The target is tetratricopeptide repeat protein 38 from Clupeocephala.

Target sequence: MIASSFRDCQAWKDEALPLSTSSNEASKLYDAILTQYVKWRNDETLGGIEGCISAIQTADPNFVMGHVISTGLELVATTSSPRLDERLASAVRRTVELASSQDISPREKLHVRAVELFSHGNCWFIFHALC

Starting nanobody (VHH) binder, numbered sequentially along the chain: QVQLQESGGGLVQPGGSLRLSCAASGLVSSIPQAGWFRQAPGKEREFVAMIAIGGGITDYADSVKGRFTISRDNGKNTVYLQMDSLKPEDTAVYYCAAQSLVKLLSGRIKLKPSWGQGTQVTVSS

Backbone model:
């Protein structure tokens, strides 16, 4: 795996993809999760993708995209209906509620909508197309 | 569980072409992404190309852009890698991969891609 410098809040903003968090650690962890998922390789120095998912919630528990990526990956990993998994359904609701209580970017709103639609079985292609 | 089998590798001269195939069996309907990786002797396995299940999203390593094309046939559960303008530095074992995420009993998500056995591509005069 090719290790890369992970993007902090300013780096994301410089690419015109601002993340709605003031936590540089959360922004870097979000980048690390995406890197591992896209490259199909866990980064064991970071505790794998699951370690980064846990750490991002500690770094900023109100970070909407942290909830989007965590819930979205769980939806992708689940082979059964999300309606039969109350914990997963609750995670989706939490993500939507958190997004409604914050002033997040239009791009972030679209990701939240994609997670919601995916959870209702509409199309997991929608999740991948918006990521 | 998904099982992957590559084919189409071989020896080719520089500038030549090869088409790799990856046949998937098992729980193939749950594969969100498929792709190709390669590993040259003494080097780490590196990303080559990926395709999302719908076929509309692809991505390539910079070193192969414009020369390699990934595609899929969902009806045959097969992913292809068309390799044109081959160079000696493309010599490697090519692995087909399927993105696989597993949910642990704790509810945590772990990345566990499925890998094929590999097919050798050798570009040499």
């Amino acid at each position: 795996m090719i290790a890369s410098s992970f993007r902090d809040c300013q780096a994301w903003k410089d690419e015109a993809l601002p993340l709605s968090t003031s936590s540089n650690e959360a922004s870097k962890l979000y980048d690390a999760i995406l890197t591992q998922y896209v490259k199909w390789r866990n980064d064991e120095t970071l505790g794998g993708i699951e370690g980064c998912i846990s750490a991002i919630q500690t770094a900023d528990p109100n970070f909407v995209m942290g909830h989007v990526i965590s819930t979205g990956l769980e939806l992708v990993a689940t082979t059964s209906s999300p309606r039969l998994d109350e914990r997963l359904a609750s995670a989706v609701r939490r993500t939507v509620e958190l997004a409604s209580s914050q002033d997040i970017s239009p791009r972030e709103k679209l990701h939240v909508r994609a997670v919601e639609l995916f959870s209702h079985g509409n199309c997991w292609f929608i999740f991948h197309a918006l990521c | 569980q998904v099982q992957l089998q590559e084919s189409g590798g071989g020896l080719v001269q520089p500038g030549g072409s090869l088409r790799l195939s990856c046949a998937a069996s098992g729980l193939v309907s749950s594969i969100p992404q498929a792709g190709w990786f390669r590993q040259a002797p003494g080097k780490e396995r590196e990303f080559v190309a990926m395709i999302a299940i719908g076929g509309g999203i692809t991505d390539y390593a910079d070193s192969v852009k414009g020369r390699f094309t990934i595609s899929r046939d969902n009806g045959k559960n097969t992913v292809y890698l068309q390799m044109d303008s081959l160079k000696p530095e493309d010599t490697a074992v090519y692995y087909c991969a399927a993105q696989s995420l597993v949910k642990l009993l704790s509810g945590r998500i772990k990345l566990k891609p499925s890998w094929g056995q590999g097919t050798q591509v050798t570009v040499s005069s």

All structures and changes in binding described here come from computation, not experiment.

## Mutant I109K

Binder I109 lies in CDR3, and its contacts are unknown because the starting design cannot be placed reliably on the target. I109K is predicted to bind more weakly. Its placement is also uncertain, so no contact explains the loss. The starting design remains the parent sequence.

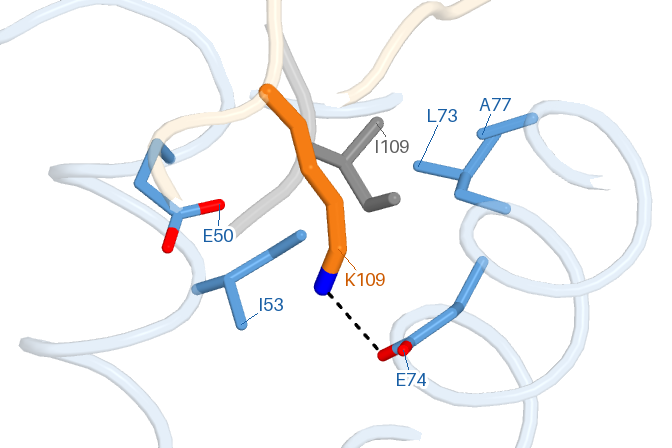
I109K with target E50, L73, E74 and A77, showing the old side chain in gray, the new one in orange and target residues in blue. Here and below, any dashes link polar atoms that lie close in one sampled model; the text follows the consensus of the predictions, so the two can differ.

## Mutant Q99W

Q99W puts a large aromatic ring in place of a CDR3 glutamine with no assignable partners. Predicted binding is essentially unchanged. The binding mode stays unresolved, and the mutation is dropped.

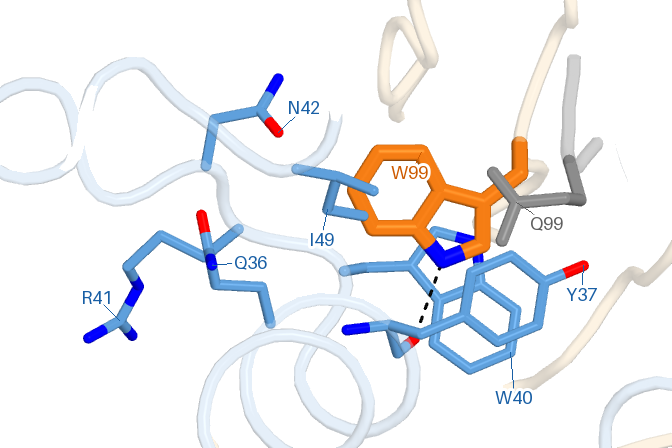
Q99W with target Y37, W40, R41 and N42.

## Mutant G35I

G35I adds a branched side chain at a CDR1 glycine whose contacts are likewise unknown. This mutant is predicted to bind more weakly. There is no dependable model of the complex to show why, and glycine stays.

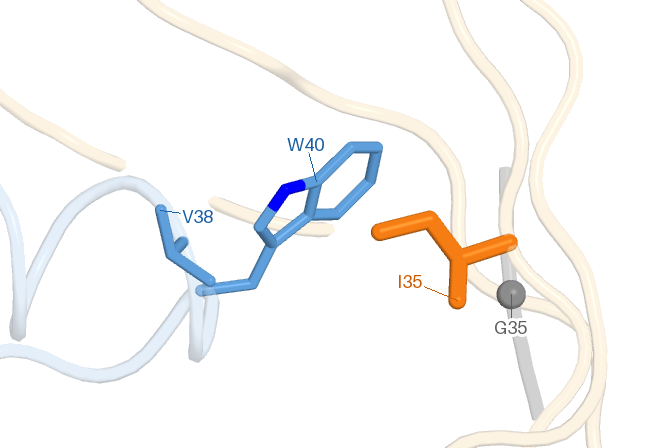
G35I with target V38 and W40.

## Mutant P113F

P113F replaces a CDR3 proline, again without defined contacts. The mutant is predicted to bind far more tightly and becomes the parent sequence. The binder now takes a well-defined position, with F113 against target Q36, W40, R41, N42 and I49. The phenyl ring probably anchors the loop by covering the nonpolar surfaces of target W40 and I49, although release from proline's backbone constraint may also help.

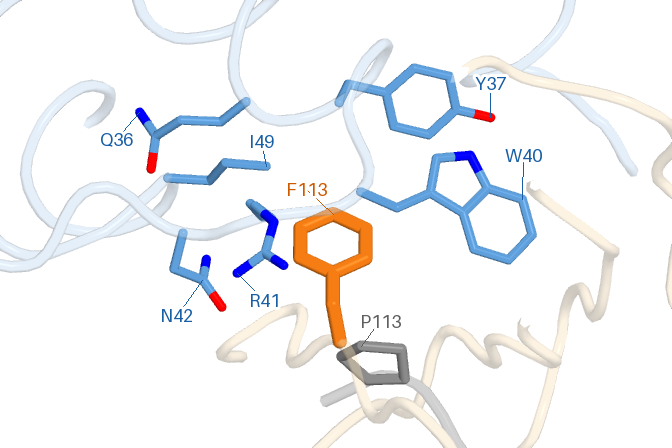
P113F with target Q36, W40, R41, N42 and I49.

## Mutant P32K

In CDR1, binder P32 rests against target V76. With P32K, the design is predicted to bind more tightly, and the mutation is carried forward. K32 forms a hydrogen bond to target S80, while binder Q99 gains contact with target Y37. The benefit may come from lysine reaching a polar partner, or from a more flexible CDR1 letting nearby residues settle.

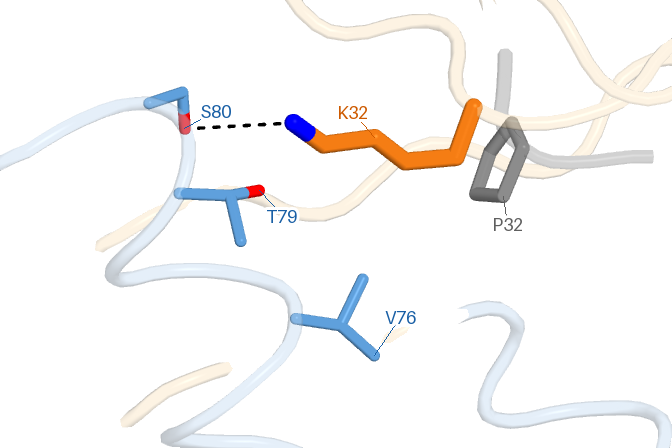
P32K with target V76, T79 and S80.

## Mutant L111I

L111I alters a CDR3 leucine that contacts target Y37 and makes a backbone hydrogen bond to target N42. The mutant is predicted to bind about as tightly as the parent sequence. I111 keeps the hydrogen bond and lies against target I49 and L73, but both it and binder Q99 lose target Y37. This looks like an even exchange of packing, and leucine is retained.

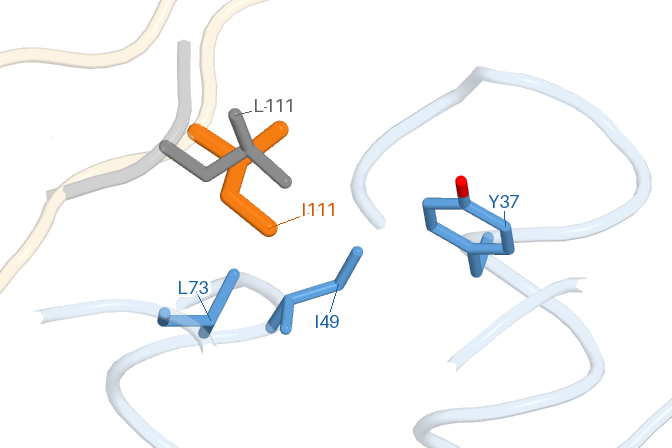
L111I with target Y37, I49 and L73.

## Mutant L104K

Binder L104, in CDR3, has no persistent partner on the target. L104K leaves predicted binding much the same and is not kept. The lysine finds no lasting partner either, which may be why its charge is tolerated. Elsewhere, binder D59 gains contact with target H128, and binder L111 loses target Y37.

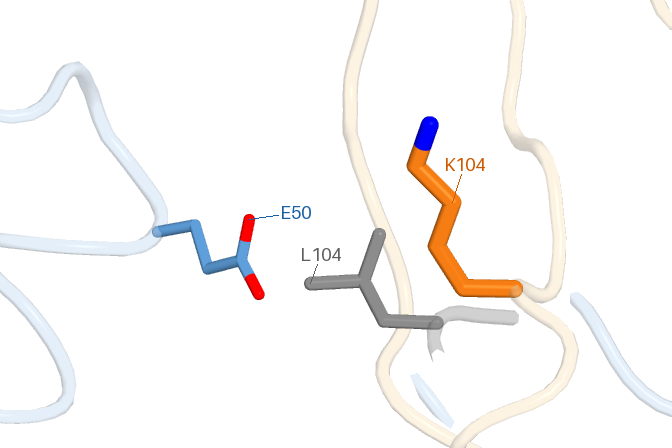
L104K with target E50.

## Mutant A52M

A52M lengthens a CDR2 side chain that does not consistently reach the target. No appreciable change in binding is predicted. M52 does reach target W124 and F125, but touching this aromatic patch apparently brings little net benefit, and alanine stays.

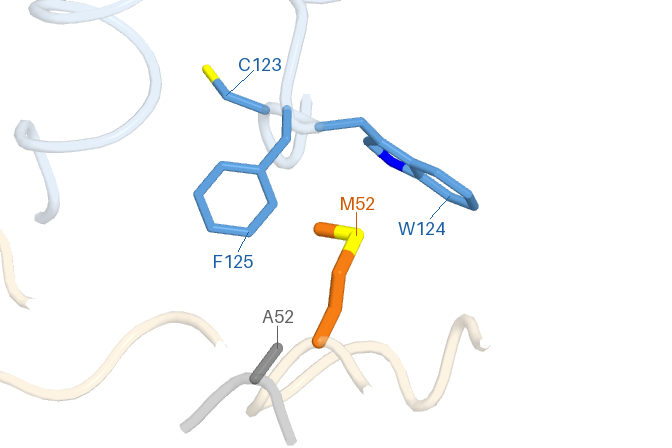
A52M with target C123, W124 and F125.

## Mutant F113D

In the parent sequence, F113 of CDR3 sits against target W40, R41, N42 and I49. F113D is predicted to bind far more weakly and is discarded. D113 hydrogen-bonds to target W40 and N42, and the binder shifts. Binder K32 and Q33 gain hydrogen bonds to the backbone of target V76 and Y37, respectively, binder K103 forms a salt bridge with target E74, and binder R45 moves away from the like-charged target R41. Meanwhile, binder Q99 loses target Y37, and binder L111 loses its backbone bond to target N42. The new polar interactions seem unable to replace the ring's nonpolar packing, particularly as a carboxylate is costly to remove from water.

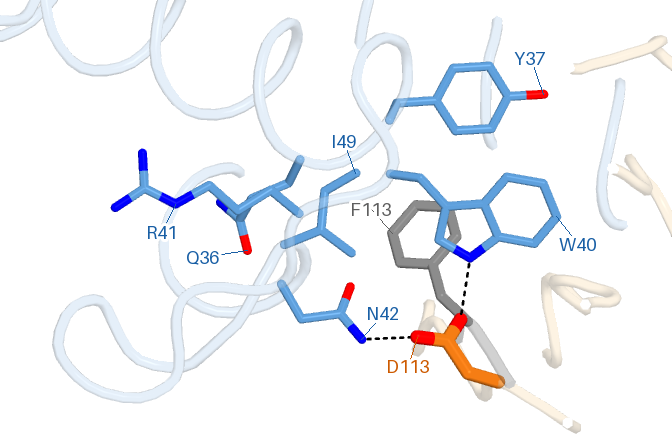
F113D with target W40, R41, N42 and I49.

## Mutant A97W

A97W enlarges an alanine at the base of CDR3 that touches target W40. The resulting design is predicted to bind more weakly, so alanine is kept. W97 still meets target W40, but binder M50 no longer does. Binder K110 gains a salt bridge with target E44, binder L111 and F113 pick up target F127 and Y37, respectively, and binder R45 separates from target R41. A plausible reading is that the bulky indole disturbs the fit around target W40 enough to outweigh these gains.

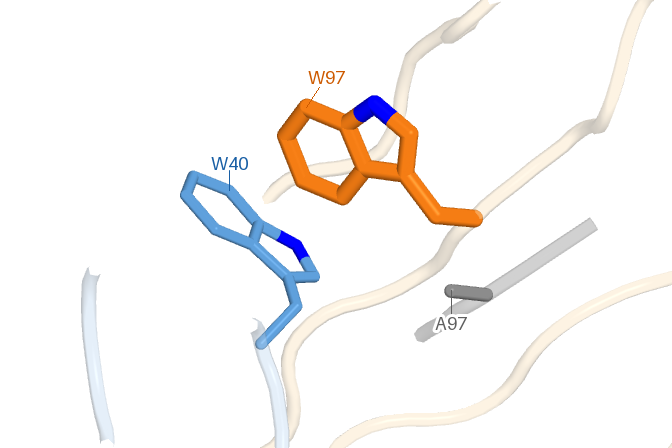
A97W with target W40.

## Mutant I57F

Binder I57, in CDR2, leans on target W124. Predicted binding of I57F is comparable to that of the parent sequence, which is retained. F57 instead contacts target F125 and H128, binder Q33 and A52 take up target W124, and binder R108 hydrogen-bonds to target S54. As with A52M, added contact on this patch appears to count for little.

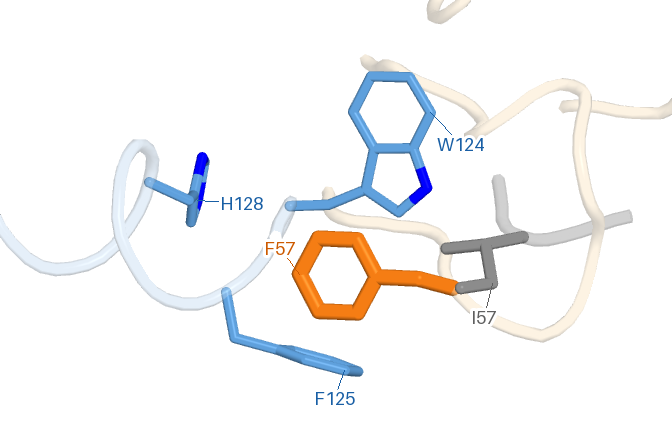
I57F with target W124, F125 and H128.

## Mutant L111D

L111D places a short acidic side chain where the CDR3 leucine meets target Y37 and forms a backbone hydrogen bond to target N42. The mutant is predicted to bind far more weakly and is set aside. It can no longer be positioned reliably, so its contacts are unknown. Since isoleucine is tolerated, the likely cause is the introduction of charge at a site suited to a hydrophobic residue.

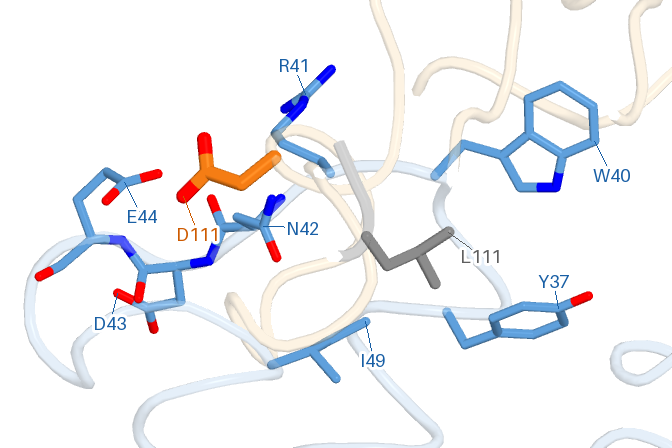
L111D overlaid on the pose of the parent sequence, with target Y37, N42, D43, E44 and I49.

## Mutant R108K/I109R/L111E

These mutations all fall in CDR3. Binder R108 has no stable contact, I109 rests on target A77, and L111 engages target Y37 and N42. The combined mutant is predicted to bind far more weakly and is not kept. K108 remains unengaged, and R109 only grazes target E50, A77 and T78. E111 makes backbone hydrogen bonds to target N42 and E50 but loses target Y37, and binder L101 loses target V76. Replacing hydrophobic residues with charged ones is a likely cause, consistent with I109K and L111D, but the individual effects cannot be separated.

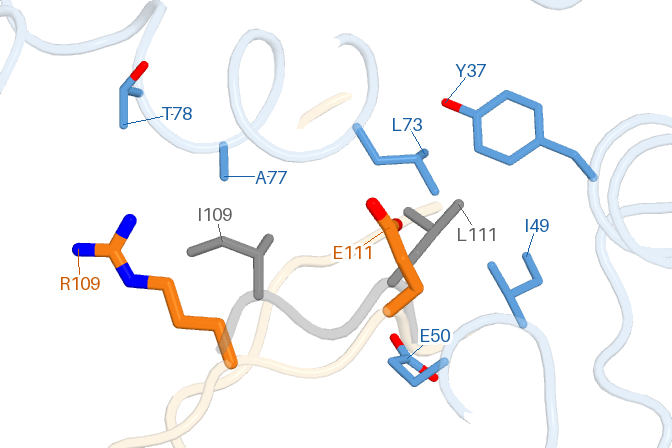
I109R/L111E with target Y37, I49, E50, L73, A77 and T78.

## Mutant Q99I/L101P/K110R

Within CDR3, binder Q99 contacts target Y37 and W40, L101 contacts target V76 and A77, and K110 only brushes target E50. Mutated together, they give a design that is predicted to bind more tightly and becomes the parent sequence. I99 retains target W40, and P101 retains target A77. R110 lies along target N42 and E50 and forms salt bridges with target E44 and E50. Binder R108 now meets target E50 and hydrogen-bonds to target S54, while binder I109 gains target L73. Arginine's broad guanidinium group may suit the glutamates, isoleucine may suit the target's indole, and proline may stiffen the loop, but no single mutation can be credited.

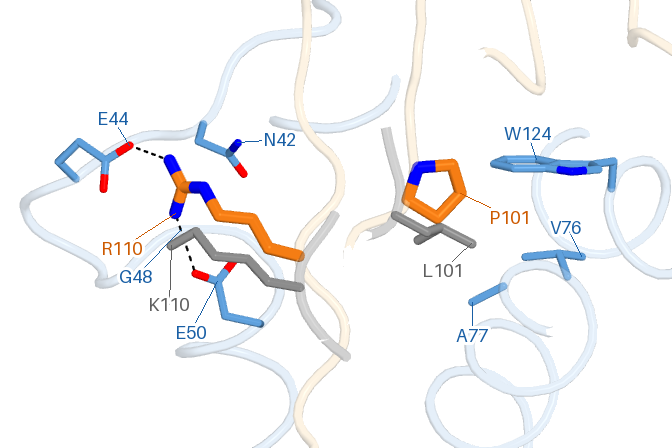
L101P/K110R with target N42, E44, E50, V76 and A77.

## Mutant I57W

In this parent sequence, I57 of CDR2 no longer has a steady partner. I57W is predicted to bind with similar strength and is not adopted. W57 reaches target F125 and H128, as phenylalanine does, again suggesting that an aromatic ring here adds little.

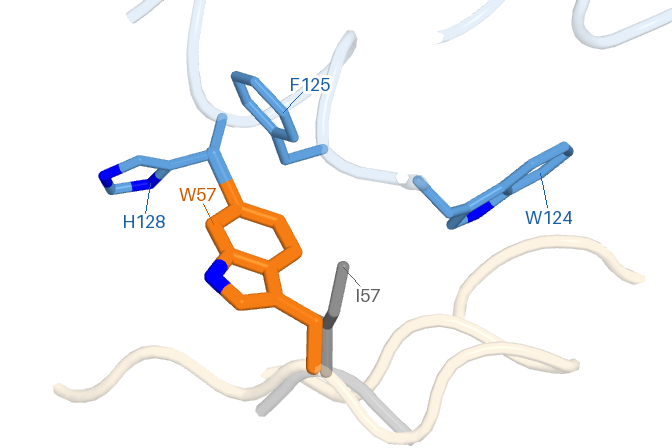
I57W with target W124, F125 and H128.

## Final design and target preferences

The best design carries P32K/Q99I/L101P/K110R/P113F. It is predicted to bind far more tightly than the starting nanobody, through a confidently modelled interface.

Final sequence: QVQLQESGGGLVQPGGSLRLSCAASGLVSSIKQAGWFRQAPGKEREFVAMIAIGGGITDYADSVKGRFTISRDNGKNTVYLQMDSLKPEDTAVYYCAAISPVKLLSGRIRLKFSWGQGTQVTVSS

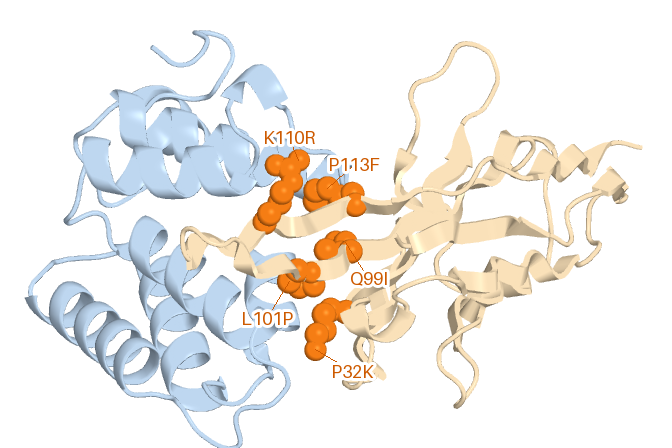
The final complex, with the target in pale blue, the binder in pale orange and side chains that differ from the start as orange spheres.

The predictions favor a binder that surrounds target W40 with closely fitting, mostly nonpolar side chains, here binder Q33, F37, M50, A97, I99, F113 and W115. Phenylalanine at binder position 113 has the strongest support, while position 97 fares better with a small side chain. Binder positions 109 and 111 favor aliphatic residues against target L73, with I109 also reaching target A77 and L111 making a backbone hydrogen bond to target N42.

Positive charge appears useful where it finds polar partners: binder R110 with target E44 and E50, and binder R108 with target S54, although this evidence comes from a combined mutant. Lysine is favored over proline at binder position 32, but it finally rests on target W124, so its earlier hydrogen bond may not be the reason.

The predictions argue against aspartate at binder position 113, acidic residues at 111, tryptophan at 97 and, less clearly, basic residues at 109 or isoleucine at 35. Larger CDR2 side chains at 52 and 57 reach the target's W124, F125 and H128 patch without tightening predicted binding.